Substitutions in a minibinder against 1,4-dihydroxy-2-naphthoyl-CoA hydrolase

The target was 1,4-dihydroxy-2-naphthoyl-CoA hydrolase from Planctomycetota.

Target sequence: MPEVFRTQRFVEFSDTDMAGIAHFSAFFRYMESAEHALLRSLGLSVFQRLGDDDALSFPRVNVQCDYQAPVRCEDELDVAVSIERLGTKSVTYRFDISRGDTPAATGRMTSVCCRIEPGQTPVATPIPDEIADRLRPFVADE

Starting binder sequence: SAGITVPVRDGDVTAEAEVVGVTDETITVRVEAPDGAFSLQFTMPLPADPDEDVVRAMLRRLARDAIREARRMIANRFQ

Predicted structure:
């Protein structure tokens, strides 16, 4: 069974509109925070220095989200993170966000592994085996 | 109201918002970039007395907001 990373988030007043319902952009912040929390739990980062001259980063290139039910200030959200696809150079995270047993949103975010060198445009590169191995337990079966 | 489609441009970014479903209680809207950089779907309560102008205004607002958030979220695509 693939692992799933679980975290919780409260809907803040500043996330909501005048009707008390969270704006859809708040869900992007919830998903991004959960992704970063997963990475931290694995000793990884969206930016990782390799040595003196270069680093890896994981810029996001695609966002998909299905917003299924409204959420309100002070609702407690459960955010479940898994990896839908681990490619040679990219990772697609899946987010299942719920309020209790009620699904609120289903999201996907795709990031590409890029090598960052001083003075150079970032270049897509294969994910190092060490990083891929840490991510693999969270990859959903086909 | 199904089939209502609104193109929106903000700077060099475009998006299209479309009503893709209506039930007695809900309206479902999809907002997509033409190149597939983002695809968002919203199922929301049906507005009271939803005439076409009200729906189109809602679609424009959602699309503009979606473009703004995509700029924040998606590296290098919108810089």
């Amino acid at each position: 069974m693939p692992e799933v990373f679980r975290t919780q988030r409260f809907v803040e007043f500043s996330d909501t509109d005048m009707a008390g319902i969270a704006h859809f952009s708040a869900f992007f912040r919830y998903m991004e925070s959960a992704e970063h929390a997963l990475l931290r739990s694995l000793g990884l980062s969206v930016f990782q220095r390799l040595g003196d001259d270069d680093a890896l980063s994981f810029p996001r290139v695609n966002v998909q989200c299905d917003y299924q039910a409204p959420v309100r200030c002070e609702d407690e959200l459960d955010v479940a993170v898994s990896i839908e696809r681990l490619g040679t150079k990219s990772v697609t995270y899946r987010f299942d966000i719920s309020r209790g047993d009620t699904p609120a949103a289903t999201g996907r975010m795709t990031s590409v592994c890029c090598r960052i060198e001083p003075g150079q445009t970032p270049v897509a590169t294969p994910i190092p085996d060490e990083i891929a191995d840490r991510l693999r337990p969270f990859v959903a079966d086909e | 109201s199904a089939g209502i489609t609104v193109p929106v441009r903000d700077g060099d970014v475009t998006a299209e918002a479309e009503v893709v479903g209506v039930t007695d209680e809900t309206i479902t809207v999809r907002v997509e970039a033409p190149d597939g950089a983002f695809s968002l779907q919203f199922t929301m309560p049906l507005p009271a007395d939803p005439d076409e102008d009200v729906v189109r205004a809602m679609l424009r607002r959602l699309a503009r907001d979606a473009i703004r958030e995509a700029r924040r979220m998606i590296a290098n695509r919108f810089q």

All structures, and all judgments of whether a change strengthened, weakened or preserved binding, were computed rather than measured.

Round 1. S39→Y/T43→S altered the binder's fourth strand, where S39 formed backbone hydrogen bonds with target V63 and C65, and T43 with target Y67. The interface was predicted to become weaker, and the starting design remained the incumbent. Y39 kept its backbone bonds and leaned against target Q64, but S43 only grazed Y67, and binder L40 lost contact with C65. Serine favors strands less than threonine does, so this end of the pairing may have frayed, although the two substitutions were not separated.

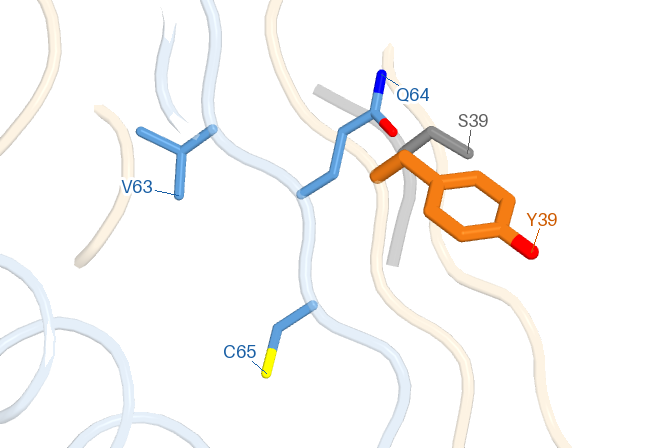
S39→Y beside target V63, Q64 and C65, with the old side chain in gray, the new one in orange and target residues in blue. Here and below, any dashes link polar atoms that lie close in one sampled model; the discussion ignores those that don't recur across predictions.

Round 2. L62→M/A75→L changed a binder helix residue that rested on target F24 and a loop residue that touched target P59 and shared a backbone hydrogen bond with target R60. In the model, the pair probably impaired binding and was dropped. M62 still reached F24, whereas L75 made no lasting contact. New salt bridges, from binder E69 to target R29 and binder R72 to target E32, did not compensate. Leucine may have been too bulky to let the loop lie against the target.

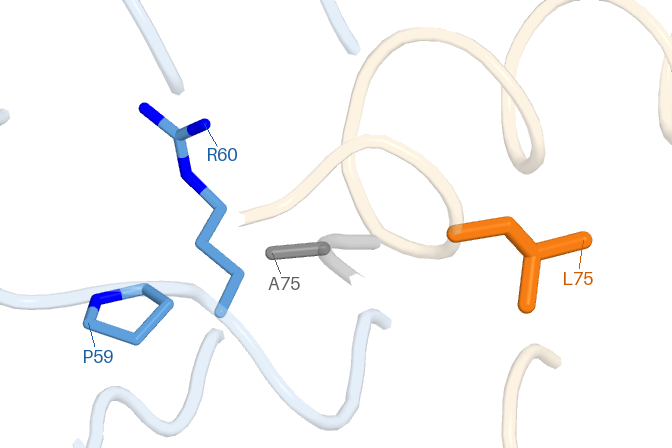
A75→L with target P59 and R60.

Round 3. L40→F/F42→I exchanged hydrophobic residues on the binder strand, where L40 lay against target F24, F28, C65 and Y67, and F42 against F24 and Y67. The mutant was expected to bind about as avidly as the incumbent, which was retained. F40 gave up F24 but added target V63, I42 preserved the contacts of F42, and binder F78 reached target P59. This largely aromatic patch apparently accepted another arrangement of nonpolar side chains, perhaps because one grew as the other shrank.

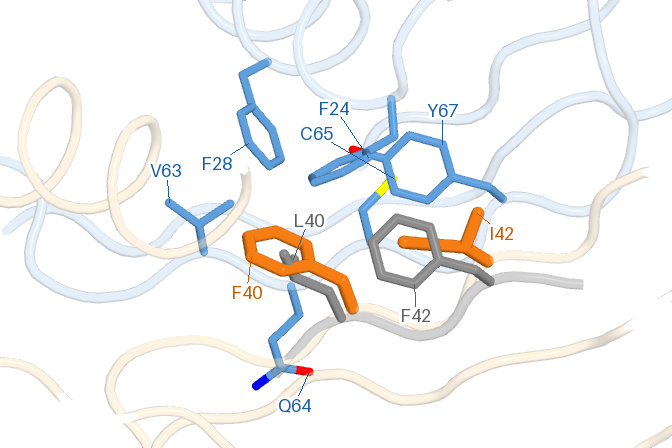
L40→F/F42→I among target F24, F28, V63, Q64, C65 and Y67.

Round 4. T43→P/E52→D replaced the binder residue whose backbone paired with target Y67 and a helix residue with no persistent target contact. The binder was predicted to bind far more loosely, and the pair was rejected. The complex could not be modelled with confidence. Proline lacks an amide hydrogen and distorts strands, making it the likelier cause, although E52→D was not tested alone.

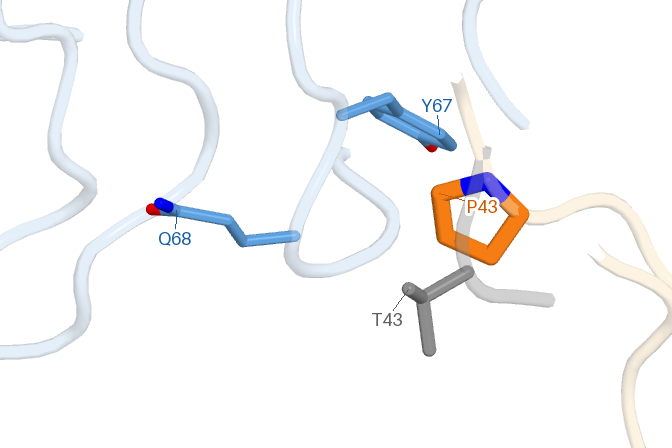
T43→P near target Y67 and Q68.

Round 5. P50→D changed a binder loop residue that had no regular contact with the target. The variant looked like a better binder in the prediction and became the incumbent. D50 also stayed clear of the target, so contacts did not explain the gain. An effect on the binder's own loop or the nearby start of its helix was possible.

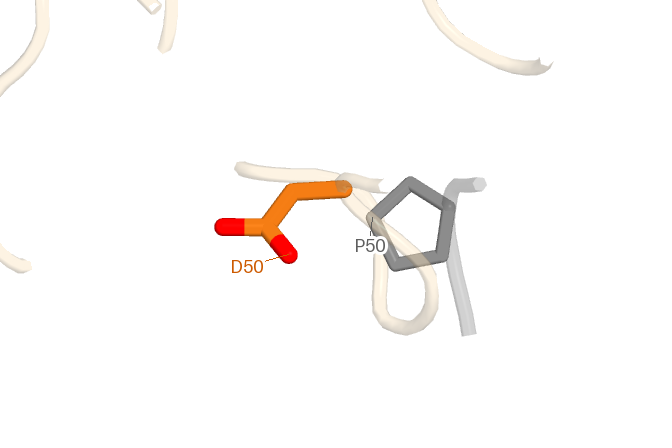
P50→D, with no target residue close enough to be drawn.

Round 6. Q41→E altered a binder strand residue that formed backbone hydrogen bonds with target C65 and Y67 and lay against target D66. The variant lost much of its predicted affinity and was discarded. E41 kept those contacts but placed a negative charge beside the D66 carboxylate. Binder A37 also lost its hydrogen bond to target N62, and binder A75 its packing with target P59. Because glutamine and glutamate are nearly the same shape, charge repulsion was the likely reason.

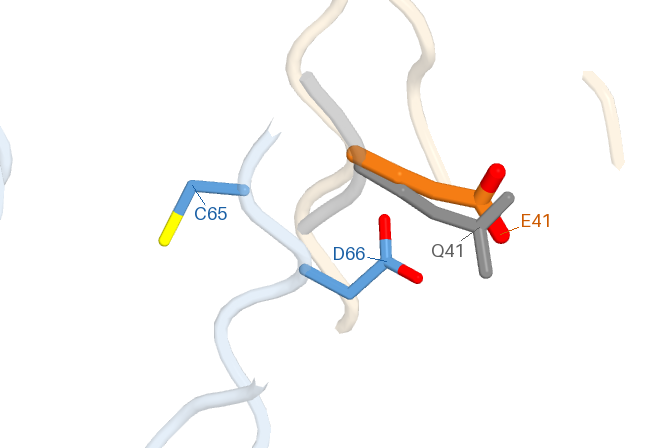
Q41→E beside target C65 and D66.

Round 7. A37→K/E69→R introduced two positive charges into the binder. A37 had hydrogen-bonded through its backbone to target N62 and V63, while E69, on the helix, lay against target F24, S25 and F28. The modelled interface became much weaker, and neither substitution was kept. K37 preserved the backbone bonds, but R69 left both phenylalanines, settling against target H23 and S25 and close to the positive charge of target R29. Binder A66 and F78 gained contacts with target F24 and P122, respectively. Repulsion and lost packing at position 69 offered a plausible explanation, without excluding a cost from K37.

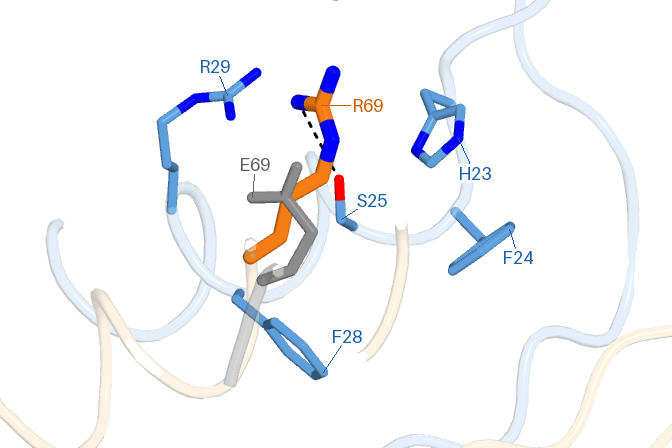
E69→R with target H23, F24, S25, F28 and R29.

Round 8. L40→Q put a polar side chain in place of the binder leucine nestled among target F24, F28, C65 and Y67. By the calculation, it probably impaired binding severely, and the incumbent stood. Q40 touched F28 and hydrogen-bonded to Y67 but lost F24 and C65. Elsewhere, binder M73 gained packing with target R60, while binder A75 lost it with target P59. Given that phenylalanine had been tolerated here in round 3, the site appeared to need nonpolar bulk, for which a hydrogen bond was a poor replacement.

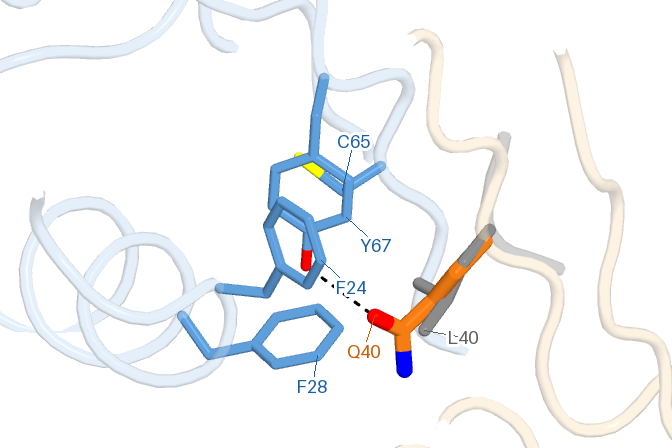
L40→Q among target F24, F28, C65 and Y67.

Round 9. A37→G/S39→T changed two binder strand residues whose backbones bonded to the target, A37 to N62 and V63, and S39 to V63 and C65. The mutant was expected to bind more avidly than the incumbent and replaced it. Both positions kept their bonds, although binder G36 lost its bond to N62. The binder's tail made new contacts, F78 with target V61 and C114, and Q79 with the backbone of target P122. Threonine may have steadied the strand, or glycine may have eased the turn leading into it; their contributions were not resolved.

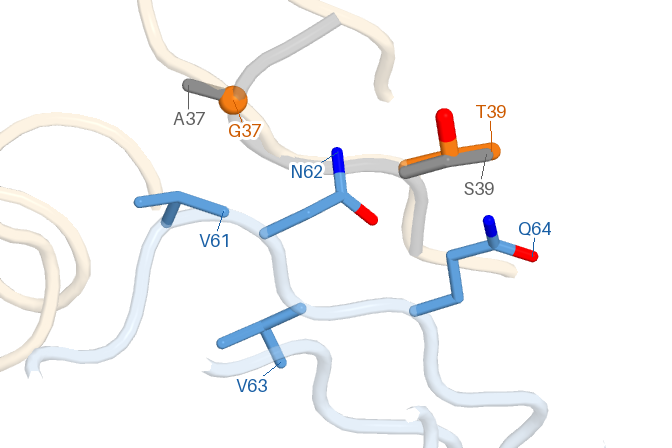
A37→G/S39→T alongside target V61, N62, V63 and Q64.

Round 10. Q79→E altered the binder's last residue, which touched target T121 and V123 and formed backbone hydrogen bonds with target P122 and A124. The binder was predicted to bind much as before, and Q79 was retained. E79 merely brushed T121. That the other contacts vanished without evident cost suggested that this terminal attachment contributed little.

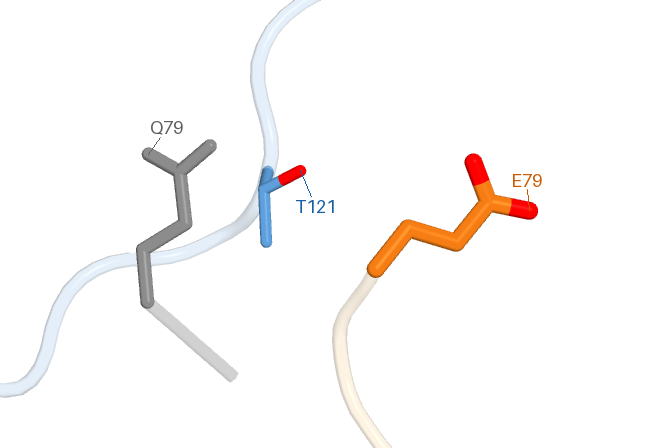
Q79→E near target T121, with the old binder superimposed on the new pose.

Round 11. I74→W enlarged a residue in the loop after the binder helix, where isoleucine sat against target V61 and V63. The variant looked like a worse binder in the model and was not kept. W74 only skimmed target R60, and the binder shifted. Its F38 moved against target R60, V61 and V63, while G37 lost its bonds to target N62 and V63, and T39 its bond to target C65. Tryptophan was probably too large for the space beside the two valines and so disturbed the neighboring strand pairing.

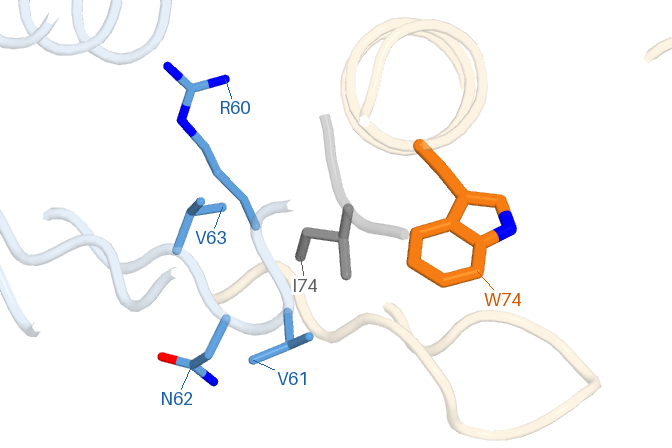
I74→W with target R60, V61, N62 and V63.

Round 12. F38→K replaced a binder strand residue that made only marginal contact with target N62 and V63. Predicted affinity fell sharply, and the incumbent was unchanged. No reliable binding arrangement emerged. The light contacts of F38 did not account for so large a loss; its ring may instead have supported the binder's hydrophobic core and held the strand in position.

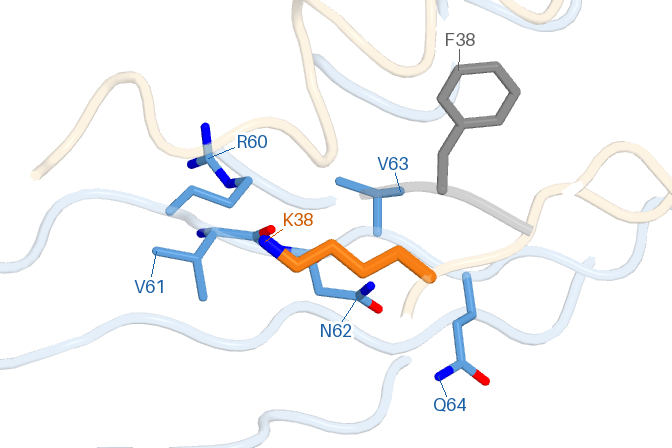
F38→K near target R60, V61, N62, V63 and Q64, with the variant superimposed on the earlier design's pose.

Round 13. Q41→W/M73→W placed tryptophans on the binder's strand and helix. Q41 had paired with target C65 and Y67 and touched D66, while M73 lay against target F28 and E32 and bonded through its backbone to R60. The computed interface became far weaker, and the pair was rejected. W41 touched target Q64 and kept its backbone pairing only with C65. W73 contacted target F28, R60, V63 and M109 but lost the R60 hydrogen bond. The binder shifted, gaining some packing and a salt bridge from its E69 to target R29, yet losing backbone bonds at G37 and T39. Either large ring, or both, may have forced the strands out of alignment.

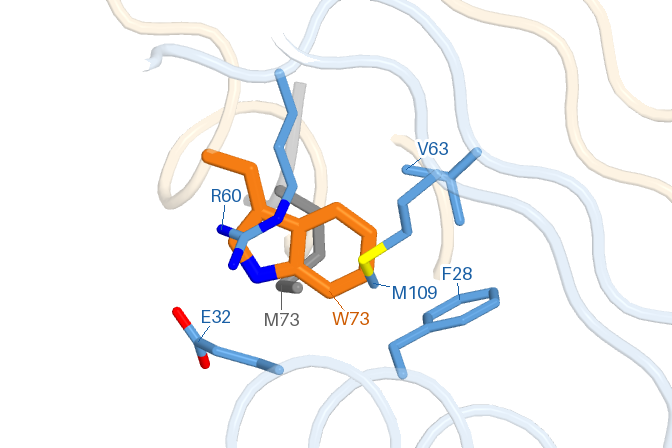
M73→W among target F28, E32, R60, V63 and M109.

Round 14. T39→L/F78→N changed the binder strand residue paired with target V63 and C65 and the tail residue resting on target V61, V112, C114 and P122. The predictions indicated that the pair probably improved binding, and it was carried forward. L39 kept the backbone bonds, N78 made no sustained contact, and binder Q79 lost its bonds to target P122 and A124. The contacts did not explain the gain, nor could either substitution be credited alone. As in round 10, the tail's attachment appeared dispensable.

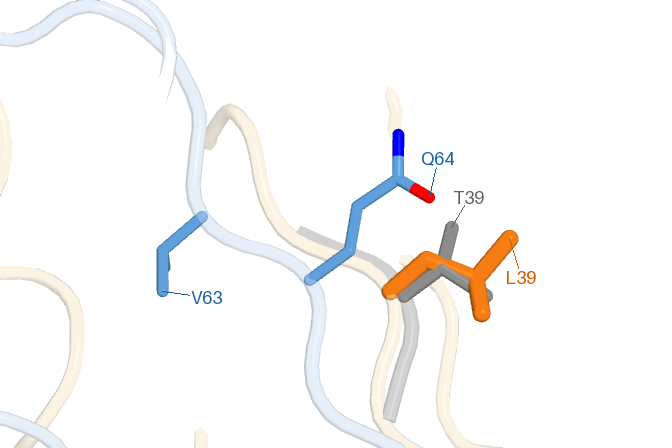
T39→L beside target V63 and Q64.

Round 15. Q41→E/R68→A altered the binder glutamine that paired with target C65 and Y67 and touched D66, together with a helix residue that lacked consistent target contacts. The mutant was expected to bind less avidly than the incumbent and was dropped. A68 remained out of contact, but the binder slid so that E41 paired with target V63 and C65. Binder G37 lost its backbone bonds, L39 lost its bond to C65, and F38 moved against target R60, V61 and V63. The slip may have relieved repulsion between E41 and D66 at the expense of the original pairing, though R68→A could also have contributed.

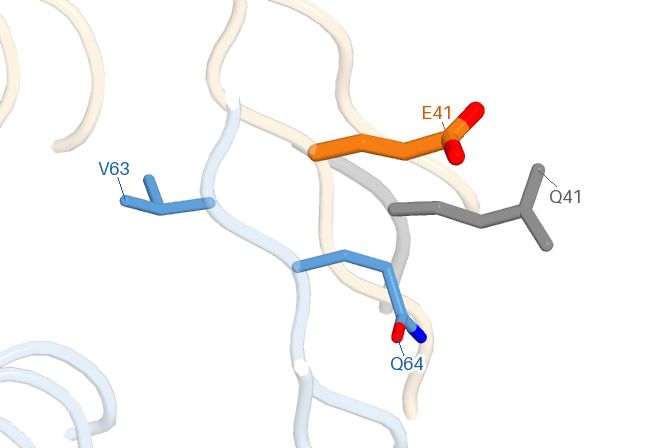
Q41→E with target V63 and Q64, the old binder superimposed on the new pose.

Round 16. L39→T/V54→A restored threonine at the binder position paired with target V63 and C65 and shortened a helix residue that had no stable target contact. The binder was predicted to bind much more loosely, so L39 and V54 stayed. T39 preserved the backbone bonds, and A54 remained off the interface. Binder E69 lost target F24, while binder F38, D65 and A66 gained contacts with target V63, H23 and F24, respectively. These small changes did not explain the result. Removal of leucine, poorer packing within the binder around position 54, or both may have been responsible.

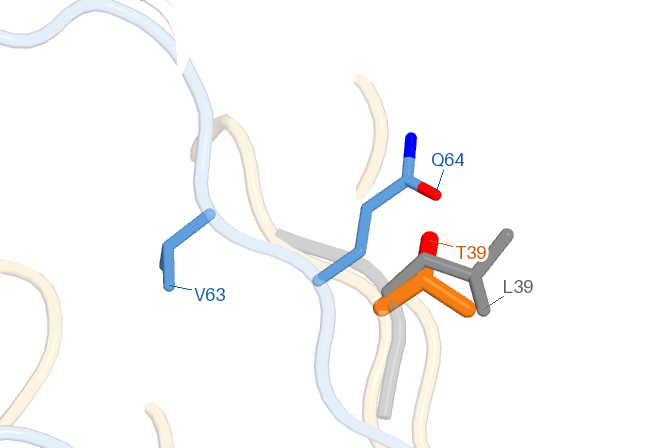
L39→T beside target V63 and Q64.

Round 17. Q41→E was applied alone to the incumbent, in which binder Q41 still paired with target C65 and Y67 and lay against D66. The variant looked like a far worse binder in the model and was rejected. E41 kept the backbone bonds and, as in round 6, brought its charge close to D66. Added contacts from binder L39 to target Q64 and binder M73 to target M109 did not offset the loss. The recurrence on a different background strengthened the case for repulsion.

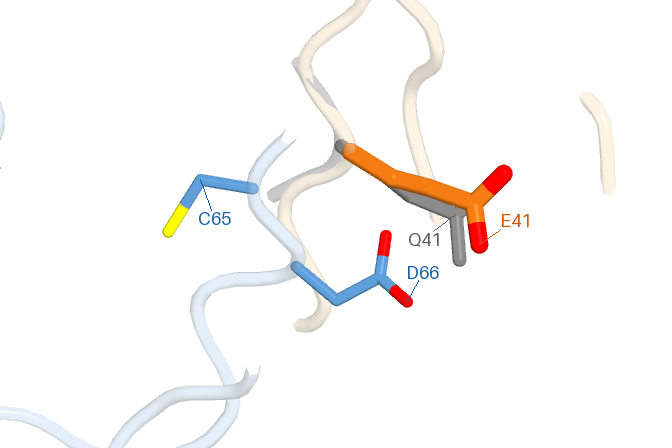
Q41→E next to target C65 and D66.

The best design overall came from round 14 and differed from the start by A37→G/S39→L/P50→D/F78→N. Its interface was modelled with confidence, and its predicted binding was far better than that of the starting design.

Final binder sequence: SAGITVPVRDGDVTAEAEVVGVTDETITVRVEAPDGGFLLQFTMPLPADDDEDVVRAMLRRLARDAIREARRMIANRNQ

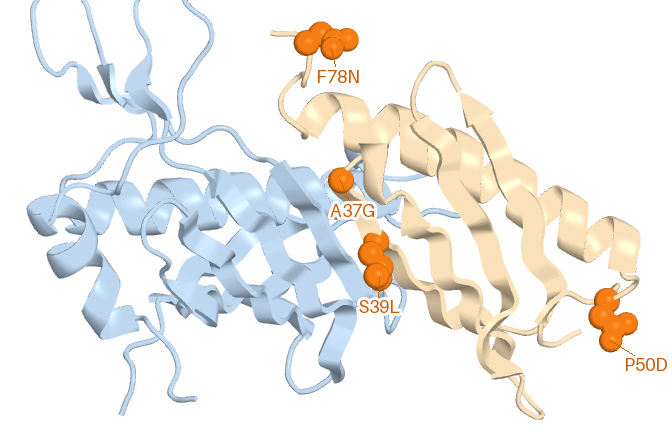
The final complex, with the target in pale blue, the binder in pale orange and side chains that differ from the start as orange spheres.

Taken together, the predictions favored a binder strand whose positions 37, 39, 41 and 43 paired through their backbones with the target stretch from N62 to Y67. Glycine at 37, leucine at 39, neutral glutamine at 41 and threonine at 43 made up the preferred combination. Glutamate at 41, facing target D66, was consistently disfavored, as were variants with serine or proline at 43. Binder positions 40 and 42 called for sizeable hydrophobic side chains against the patch formed by target F24, F28, C65 and Y67, and F38 appeared necessary despite its slight contact.

Beside the strand, the favored design placed binder D65 and E69 against target F24, M73 against target F28, E32 and R60, I74 against target V61 and V63, and a small A75 at target P59 and R60. The predictions argued against tryptophan at 74 and, less directly because they came in pairs, against tryptophan at 41 or 73, leucine at 75 and a positive charge at 69 near target R29. They favored aspartate over proline at 50, away from the interface, and placed little value on contacts from binder residues 78 and 79. Additional side-chain contacts did not make up for disturbed strand pairing.